# Designing a minibinder against MraZ

How can a small helical protein cover a surface where oily side chains lie among charged and polar ones? That is the problem posed by this site on the transcriptional regulator MraZ, from the Terrabacteria group. Burying nonpolar groups generally favors association, but any polar group that loses its water needs a suitable partner in exchange.

Target sequence: MFMGEYNHTIDTKGRIIVPSKLRDALGDEFVVTLGLDGCLFVYPNDEWLNFVNQLKGLPGTKDARQLQRYFMAGAVTCEADKQGRILIPSKLREHAGLEKDVVFVGVLSKIEIWSKERWECNNNYDNVNEIAEHMSDFGLSF

Starting binder, 83 residues: SKEERLKEAFEELVAYFYQSMGAKDSEEAKRIFNEAMEFVRELAKEDKELFLKFLRILAEKFKQFSDFDIFLLMMIIVAKEVQ

This is the structural model for those sequences.
């Protein structure tokens, strides 16, 4: 299970260091793919298998195939080098806007990689307060 | 009442989500996810338009609430299939 926020940089070749606190749970090989909201998702292999099994269980509709293609076609297997660095392919870097300052965020089953700029724009604890408000509103808002 | 039914549905969806995350292995996680899909199919059979609208509202309100937002997107896909 992943947790915490870790600030790093990506070099001009697209390499970033995986935070040492995340490496043991992530393993030697893992999957990086397109994330939601302009980040990247990083899954250890066992959690990637769980996620793929969920996608495979969806009905055979156009929406399901679009979601499956989004995550599956964007996915690459990554392996950290001796220094703990991985290469983020240019397509994934462009998707997430990774140029210099990046943030790794441990989020339960996976890690997210954000540009620091996007993370600061999207990281808003107001959502936690909104959960309580939305619970009271559900029956009234329809 | 409708309000009580929707609150129960939300609580059950949250329960399925956390149970899947707390599963001991991938086979249990898969089983729980399949149960969540069947629950959503039953909701949609009761009133597809109501529960699909409900799920979409949830997905918008919990946007960027990681893992749960993806879960809700998948449940919307399941509900849309129901005739």
């Amino acid at each position: 299970m992943f947790m915490g926020e870790y600030n790093h940089t990506i070099d001009t070749k697209g390499r970033i260091i995986v935070p040492s606190k995340l490496r043991d749970a992530l393993g030697d090989e893992f999957v990086v793919t397109l994330g939601l909201d302009g980040c990247l998702f990083v899954y250890p292999n066992d959690e990637w298998l769980n996620f793929v099994n969920q996608l495979k269980g969806l009905p055979g509709t156009k929406d399901a195939r679009q979601l499956q293609r989004y995550f599956m076609a964007g996915a690459v297997t990554c392996e950290a080098d001796k220094q703990g660095r991985i290469l983020i392919p240019s397509k994934l870097r462009e998707h997430a806007g990774l140029e210099k300052d990046v943030v790794f965020v441990g989020v339960l089953s996976k890690i997210e990689i954000w540009s620091k700029e996007r993370w600061e724009c999207n990281n808003n604890y107001d959502n936690v307060n909104e959960i309580a408000e939305h619970m009271s509103d559900f029956g009234l808002s329809f | 009442s409708k309000e009580e039914r929707l609150k129960e549905a939300f609580e059950e969806l949250v329960a399925y989500f956390y149970q899947s995350m707390g599963a001991k292995d991938s086979e249990e996680a898969k089983r729980i996810f399949n149960e969540a899909m069947e629950f959503v199919r039953e909701l949609a059979k009761e009133d597809k338009e109501l529960f699909l609208k409900f799920l979409r509202i949830l997905a918008e309100k919990f946007k960027q609430f990681s893992d749960f937002d993806i879960f809700l997107l998948m449940m919307i896909i399941v509900a849309k299939e129901v005739q």

All structures and outcomes here come from computational models of the interface, not from measurements. Each round mutates the current lead, the best binder so far, beginning with the starting design.

## Round 1

What happens on changing the binder's aspartate 69 to serine? This helix 4 residue sits near a like charge, the target's Asp37.

Prediction: Computed binding goes down sharply, and the variant cannot be placed reliably on MraZ. The contacts do not explain this, since the mutation removes an apparent repulsion. The starting design stays.

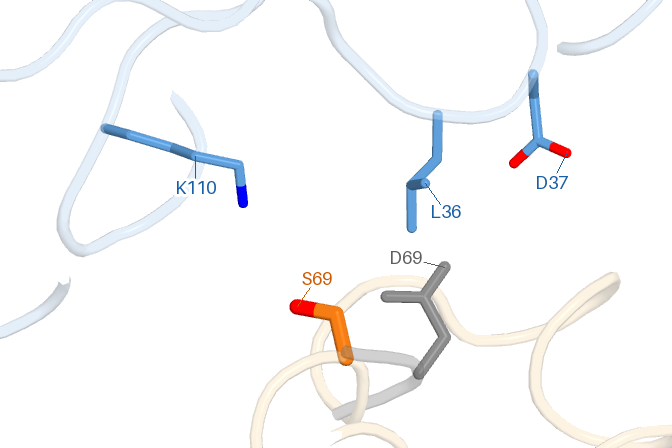
Aspartate 69 to serine, overlaid on the earlier pose, with the old side chain gray, the new one orange and target Leu36, Asp37 and Lys110 blue. Here and below, any dashes link polar atoms that lie close in one sampled model; a bond that most other predictions lack is treated as absent in the text.

## Round 2

What follows from changing lysine 61 to glutamine and glutamate 81 to isoleucine? Lys61 in helix 3 rests against target His134, and Glu81 in helix 4 against target Pro59.

Prediction: The pair is far inferior by the score and is dropped. No dependable binding arrangement emerges. Either charged side chain may have been useful, but their effects cannot be separated.

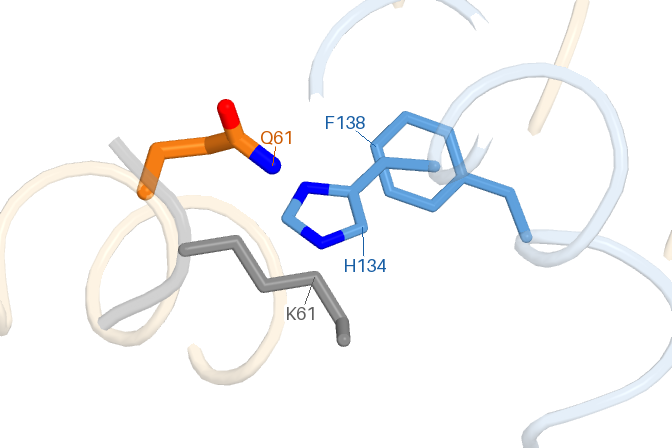
Lysine 61 to glutamine, with target His134 and Phe138.

## Round 3

How does phenylalanine 33 to leucine fare? The ring, on helix 2, lies against target Gln54.

Prediction: Predicted affinity is much lower, so Phe33 stays. The binder's position becomes uncertain. A flat ring may cover the glutamine in a way that a smaller, branched side chain cannot.

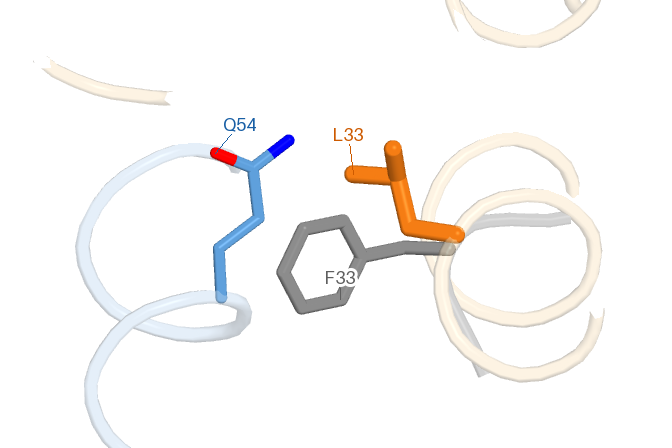
Phenylalanine 33 to leucine, beside target Gln54.

## Round 4

What does valine 78 to tryptophan do? This helix 4 valine only grazes target Leu58 and Pro59.

Prediction: Computed binding goes down, and the current lead is kept. The modelled complex is unreliable, though one possibility is that the bulky indole fits poorly beside this target loop.

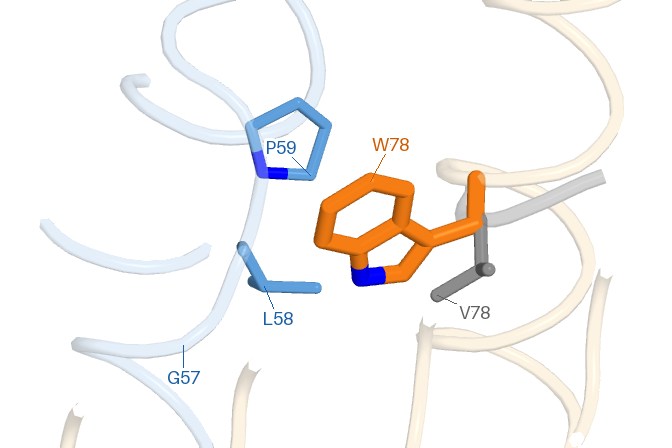
Valine 78 to tryptophan, near target Gly57, Leu58 and Pro59.

## Round 5

What about serine 20 to alanine with isoleucine 77 to valine? Ser20 in helix 1 brushes target Gln54, while Ile77 in helix 4 nestles among target Pro59, Asp63, Ala64 and Leu67.

Prediction: This variant has much lower predicted affinity and is set aside. It finds no clear placement. Shortening Ile77 might loosen its packing, although the lost serine hydroxyl could also matter.

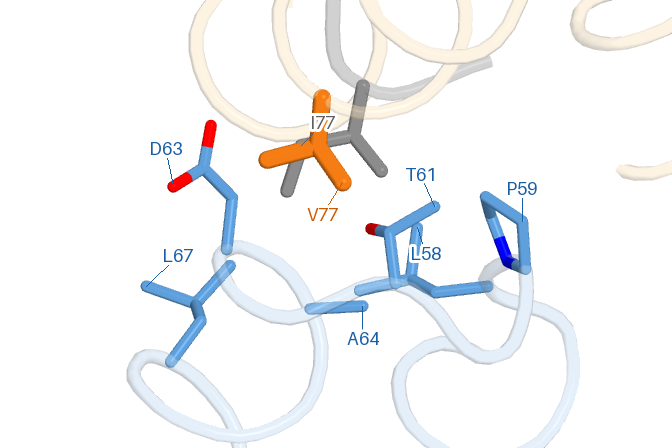
Isoleucine 77 to valine, among target Pro59, Asp63, Ala64 and Leu67.

## Round 6

How does helix 4 respond to isoleucine 70 to arginine and lysine 80 to serine? Ile70 touches target Leu36, Phe41 and Phe51, and Lys80 forms a salt bridge with target Asp63.

Prediction: Computed binding falls steeply, and neither mutation is kept. No trustworthy complex is found. Placing a charge in an oily patch and removing an ion pair are both plausible costs.

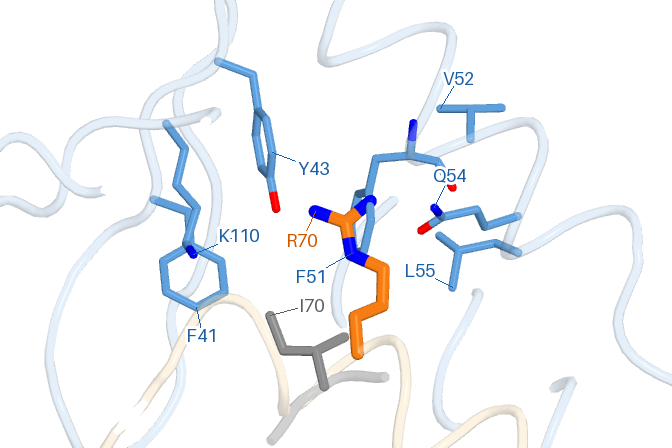
Isoleucine 70 to arginine, with target Phe41, Tyr43, Phe51 and Leu55.

## Round 7

What comes of lysine 61 to threonine plus valine 78 to phenylalanine? The lysine meets target His134, and the valine lightly touches target Leu58 and Pro59.

Prediction: By the score, the variant is far inferior and is discarded. Its docking is unresolved. As in rounds 2 and 4, losing the long lysine or enlarging position 78 may be unfavorable.

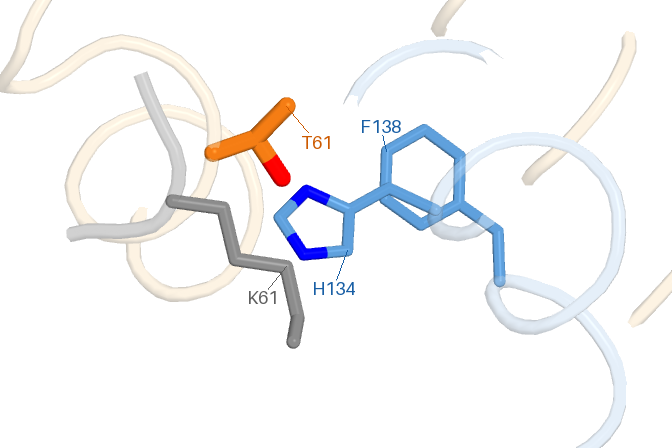
Lysine 61 to threonine, with target His134 and Phe138.

## Round 8

What if lysine 61 to isoleucine accompanies glutamine 64 to glycine? Lys61 contacts target His134, while Gln64, in the loop before helix 4, touches and hydrogen bonds to target Asn122.

Prediction: Predicted affinity is far lower, leaving the current lead in place. The binding mode is uncertain. Glycine cannot make a side-chain hydrogen bond and may loosen the loop, but the change at 61 could be equally responsible.

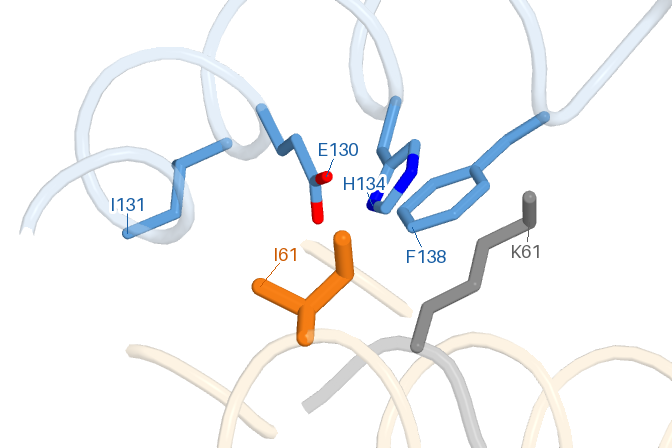
Lysine 61 to isoleucine, near target Glu130, Ile131, His134 and Phe138.

## Round 9

What is the effect of leucine 6 to tyrosine with phenylalanine 54 to arginine? Leu6 in helix 1 has no consistent target contact, whereas Phe54 in helix 3 meets target Phe138 and Phe142.

Prediction: Computed binding drops heavily, and both mutations are left behind. The model settles on no reliable orientation. Arginine probably suits those aromatic partners poorly, and tyrosine might also disturb the binder's fold.

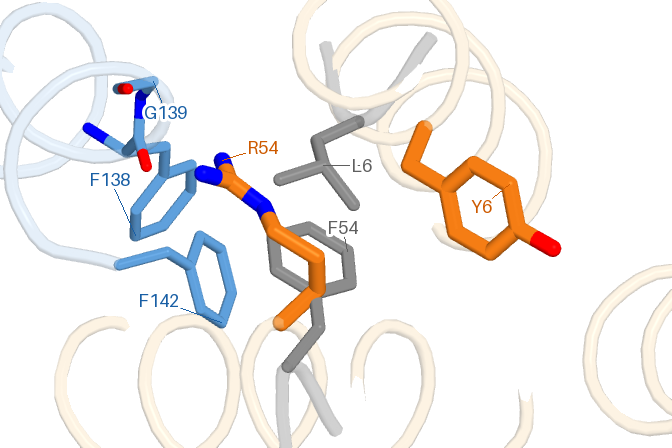
Phenylalanine 54 to arginine and leucine 6 to tyrosine, with target Phe138, Gly139 and Phe142.

## Round 10

How do phenylalanine 62 to tyrosine and lysine 63 to tyrosine perform together? Phe62 ends helix 3 against target Ile131 and Phe138, and Lys63 in the following loop just reaches target Asp37.

Prediction: The pair is greatly inferior by the score and is not retained. Its placement is doubtful. A hydroxyl among nonpolar partners may be costly, as may losing a positive charge near Asp37.

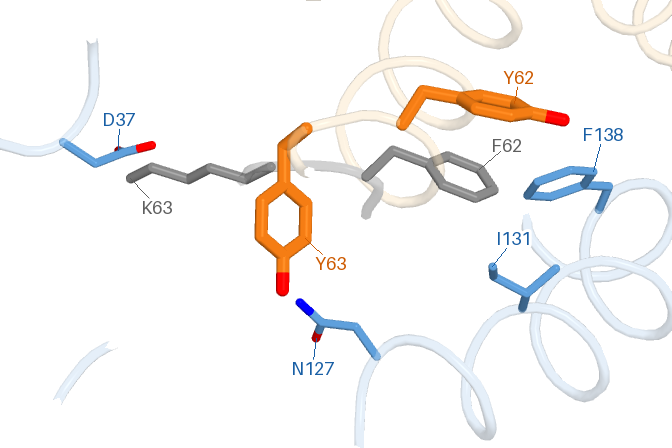
Phenylalanine 62 to tyrosine and lysine 63 to tyrosine, with target Asp37, Asn127, Ile131 and Phe138.

## Round 11

What results from aspartate 67 to asparagine and aspartate 69 to lysine, both in helix 4? Asp67 hydrogen bonds to target Ser109 and forms a salt bridge with target Lys110. Asp69 lies near target Asp37.

Prediction: Computed binding goes up sharply, and this variant becomes the current lead. Asn67 hydrogen bonds to target Lys110 and the backbone of target Val107. Lys69 lies along target Leu36 and forms a salt bridge with Asp37. Elsewhere, binder Leu58 loses contact with target Phe138.

Turning repulsion into attraction plausibly helps, and the serine of round 1 offered neither lysine's charge nor its reach. Asparagine can also donate a hydrogen bond, which a charged aspartate side chain cannot. Neither mutation is tried alone, so the gain belongs to the pair.

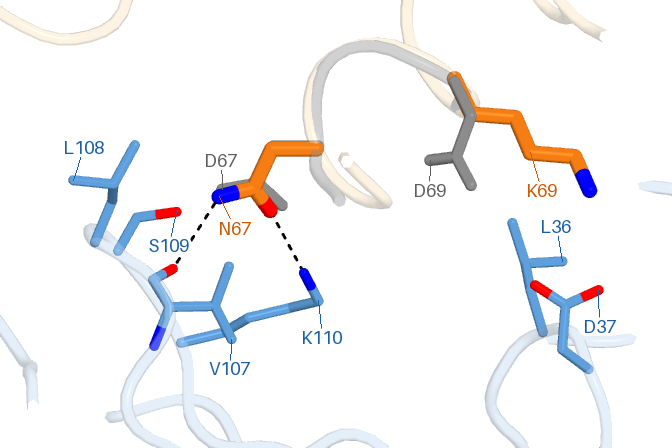
Aspartate 67 to asparagine and aspartate 69 to lysine, with target Leu36, Asp37, Val107, Ser109 and Lys110.

## Round 12

What does glutamate 81 to aspartate do? Near the end of helix 4, the glutamate leans on target Pro59.

Prediction: Predicted affinity is higher, and Asp81 joins Asn67 and Lys69 in the current lead. It touches target Thr61 as well as Pro59. Binder Gln64 gains contact with target Asn124, while binder Ile77 loses target Leu67. The shorter side chain may fit this loop more neatly while preserving the charge.

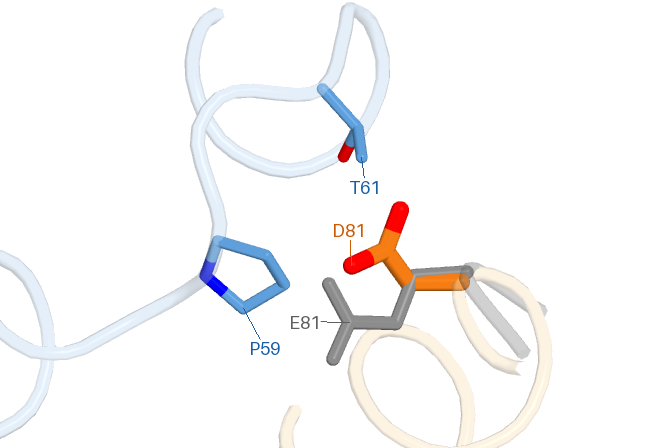
Glutamate 81 to aspartate, beside target Pro59 and Thr61.

## Round 13

How does helix 1 respond to valine 14 to glycine and serine 20 to glutamine? Val14 makes no lasting target contact, and Ser20 skims target Gln54.

Prediction: Computed binding goes far down, so the pair is dropped. Gly14 also lacks a steady contact, and Gln20 still only skims Gln54. The binder shifts, and its Gln64 loses both a hydrogen bond to the backbone of target Asn122 and contact with target Asn124. Glycine may destabilize the helix, though its effect is not isolated.

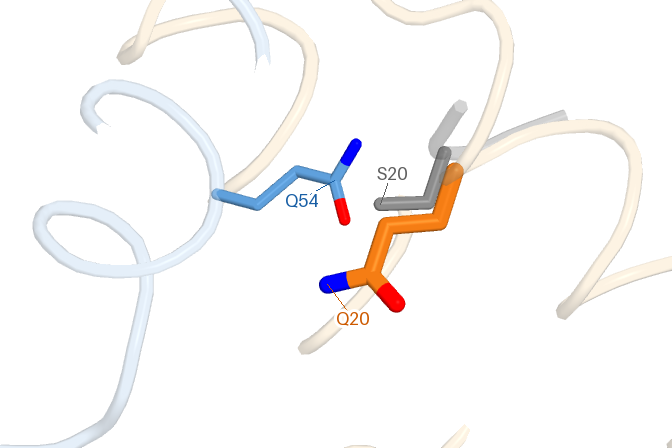
Serine 20 to glutamine near target Gln54, with the old binder overlaid on the new pose.

## Round 14

What about glutamate 11 to leucine with methionine 74 to isoleucine? Glu11 in helix 1 has no regular target partner, while Met74 in helix 4 now lies against target Gln54 and Leu58.

Prediction: The result is far inferior by the score, and the current lead stands. Leu11 reaches target Leu140, but Ile74 retains only Leu58. Binder Ile77 regains target Leu67, and binder Gln64 loses target Asn124. Branched isoleucine may lack methionine's flexible reach, although either mutation could be responsible.

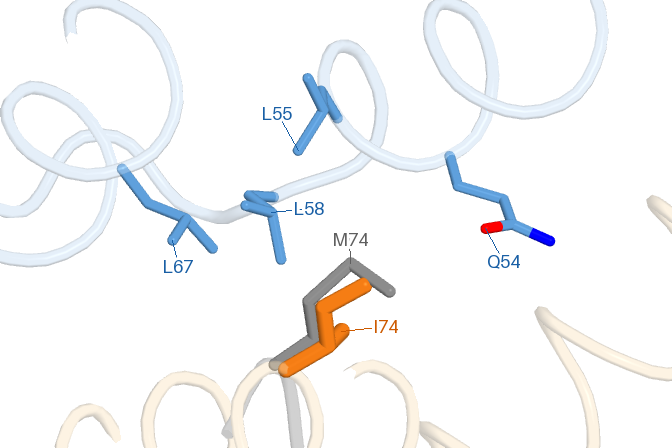
Methionine 74 to isoleucine, with target Gln54, Leu55, Leu58 and Leu67.

## Round 15

What follows from serine 66 to glutamate? At the start of helix 4, the serine touches target Phe41 and hydrogen bonds to target Lys110 and Glu112.

Prediction: Predicted affinity is much lower, and Ser66 remains. No convincing bound arrangement appears. Glutamate is probably too large here and would bring a negative charge near Glu112.

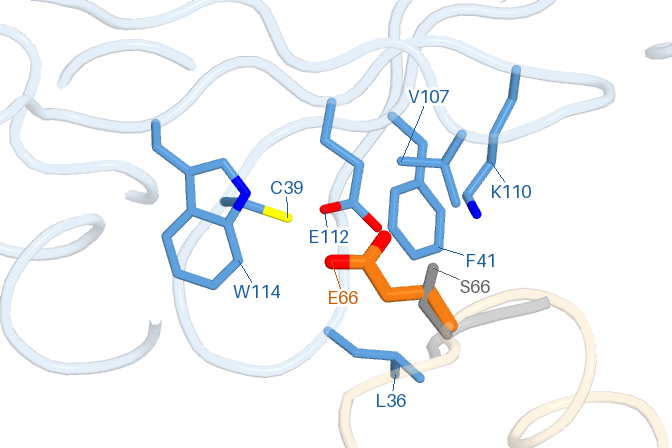
Serine 66 to glutamate, among target Phe41, Lys110, Glu112 and Trp114.

## Round 16

How does phenylalanine 10 to lysine fare? This helix 1 ring rests on target Met135.

Prediction: Computed binding falls a long way, so the phenylalanine is kept. The variant's position is poorly defined. A charged side chain likely makes a poor substitute in this nonpolar contact.

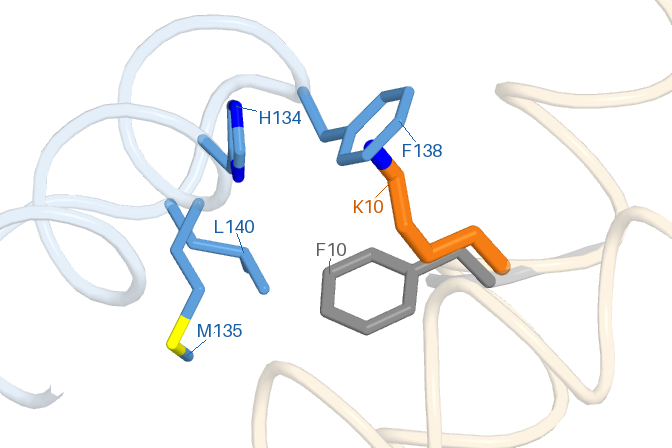
Phenylalanine 10 to lysine, with target His134, Met135, Phe138 and Leu140.

## Round 17

What happens with glutamate 11 to lysine and phenylalanine 33 to glutamine? Glu11 lacks a stable target contact, and Phe33 covers target Gln54.

Prediction: The pair is inferior by the score and is not adopted. Lys11 grazes target Phe138, while Gln33 touches Gln54 and hydrogen bonds to its backbone. Binder Met74 and Ile77 pick up target Leu55 and Leu67 respectively, and binder Gln64 loses target Asn124. The new hydrogen bond may not repay the loss of the ring, but Lys11 could contribute too.

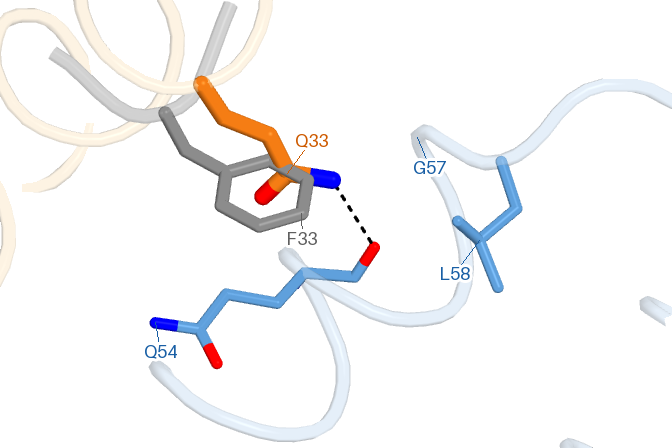
Phenylalanine 33 to glutamine, with target Gln54, Gly57 and Leu58.

## Round 18

What does phenylalanine 33 to glutamine do alone? The ring's partner is again target Gln54.

Prediction: Predicted affinity is lower, and Phe33 stays. Gln33 again touches Gln54 and bonds to its backbone. Binder Met74, Ile77 and Val78 gain contact with target Leu55, Leu67 and Pro59 respectively. These additions do not explain the decline, but together with round 3 the result suggests that a broad aromatic face suits this position.

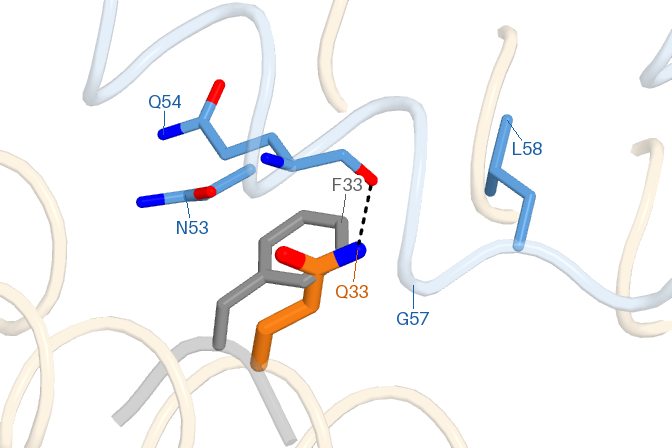
Phenylalanine 33 to glutamine, with target Asn53, Gln54, Gly57 and Leu58.

## Round 19

What comes of serine 20 to glutamine with lysine 63 to arginine? The old residues make only glancing contacts, Ser20 with target Gln54 and Lys63 with target Asp37.

Prediction: Computed binding goes down steeply, and the current lead is unchanged. The variant has no dependable placement, and such light contacts do not account for so large a loss.

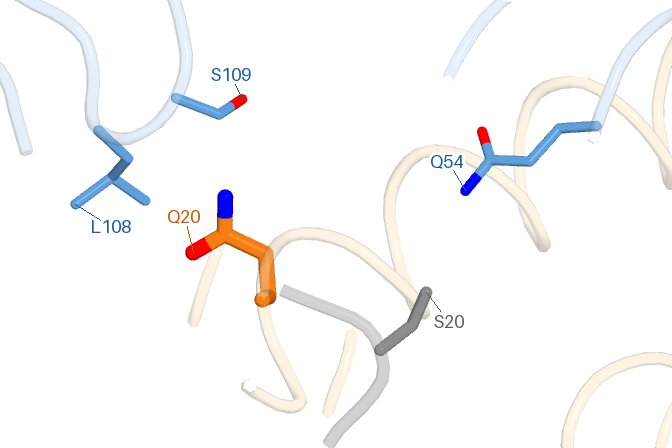
Serine 20 to glutamine, with target Gln54, Leu108 and Ser109.

## What does MraZ want from a binder?

The best design is the one from round 12, with far higher predicted affinity than the start and a confidently modelled interface. It carries aspartate 67 to asparagine, aspartate 69 to lysine and glutamate 81 to aspartate.

Final sequence: SKEERLKEAFEELVAYFYQSMGAKDSEEAKRIFNEAMEFVRELAKEDKELFLKFLRILAEKFKQFSNFKIFLLMMIIVAKDVQ

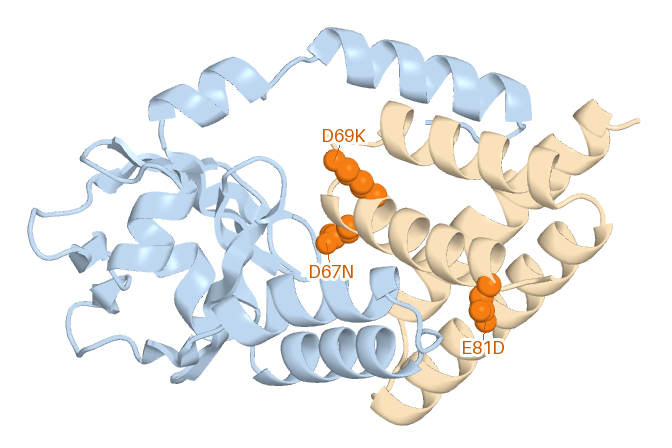
The whole final complex, with the target pale blue, the binder pale orange and side chains that differ from the start as orange spheres.

The predictions favor an interface centered on binder helix 4. Its nonpolar residues supply the packing: Ile70 against target Leu36, Phe41 and Phe51, Met74 against target Gln54 and Leu58, and Ile77 against target Pro59, Asp63 and Ala64. Around them, the favored polar residues are a small Ser66 for target Lys110 and Glu112, an amide at 67 paired with a lysine at 69 facing target Asp37, Lys80 opposite target Asp63, and a short aspartate at 81 beside target Pro59 and Thr61.

Beyond that helix, the models favor phenylalanines at binder positions 10 and 33, against target Met135 and Gln54. Binder Met21 covers target Leu108 and Ser109, and binder Met37 meets target Gly57. Binder Lys61 pairs with target Glu130, Phe62 rests on target Ile131, and Gln64 bonds to the backbone of target Asn122.

The predictions argue against putting charges into nonpolar contacts, a large acidic residue at 66, bulky rings at 78 and trading the ring at 33 for a hydrogen bond. Replacing Ser20 or Lys61 also looks risky, though those changes only occur alongside others. Extra contacts alone do not ensure higher predicted affinity, which appears to depend on matching size and charge to each part of the surface.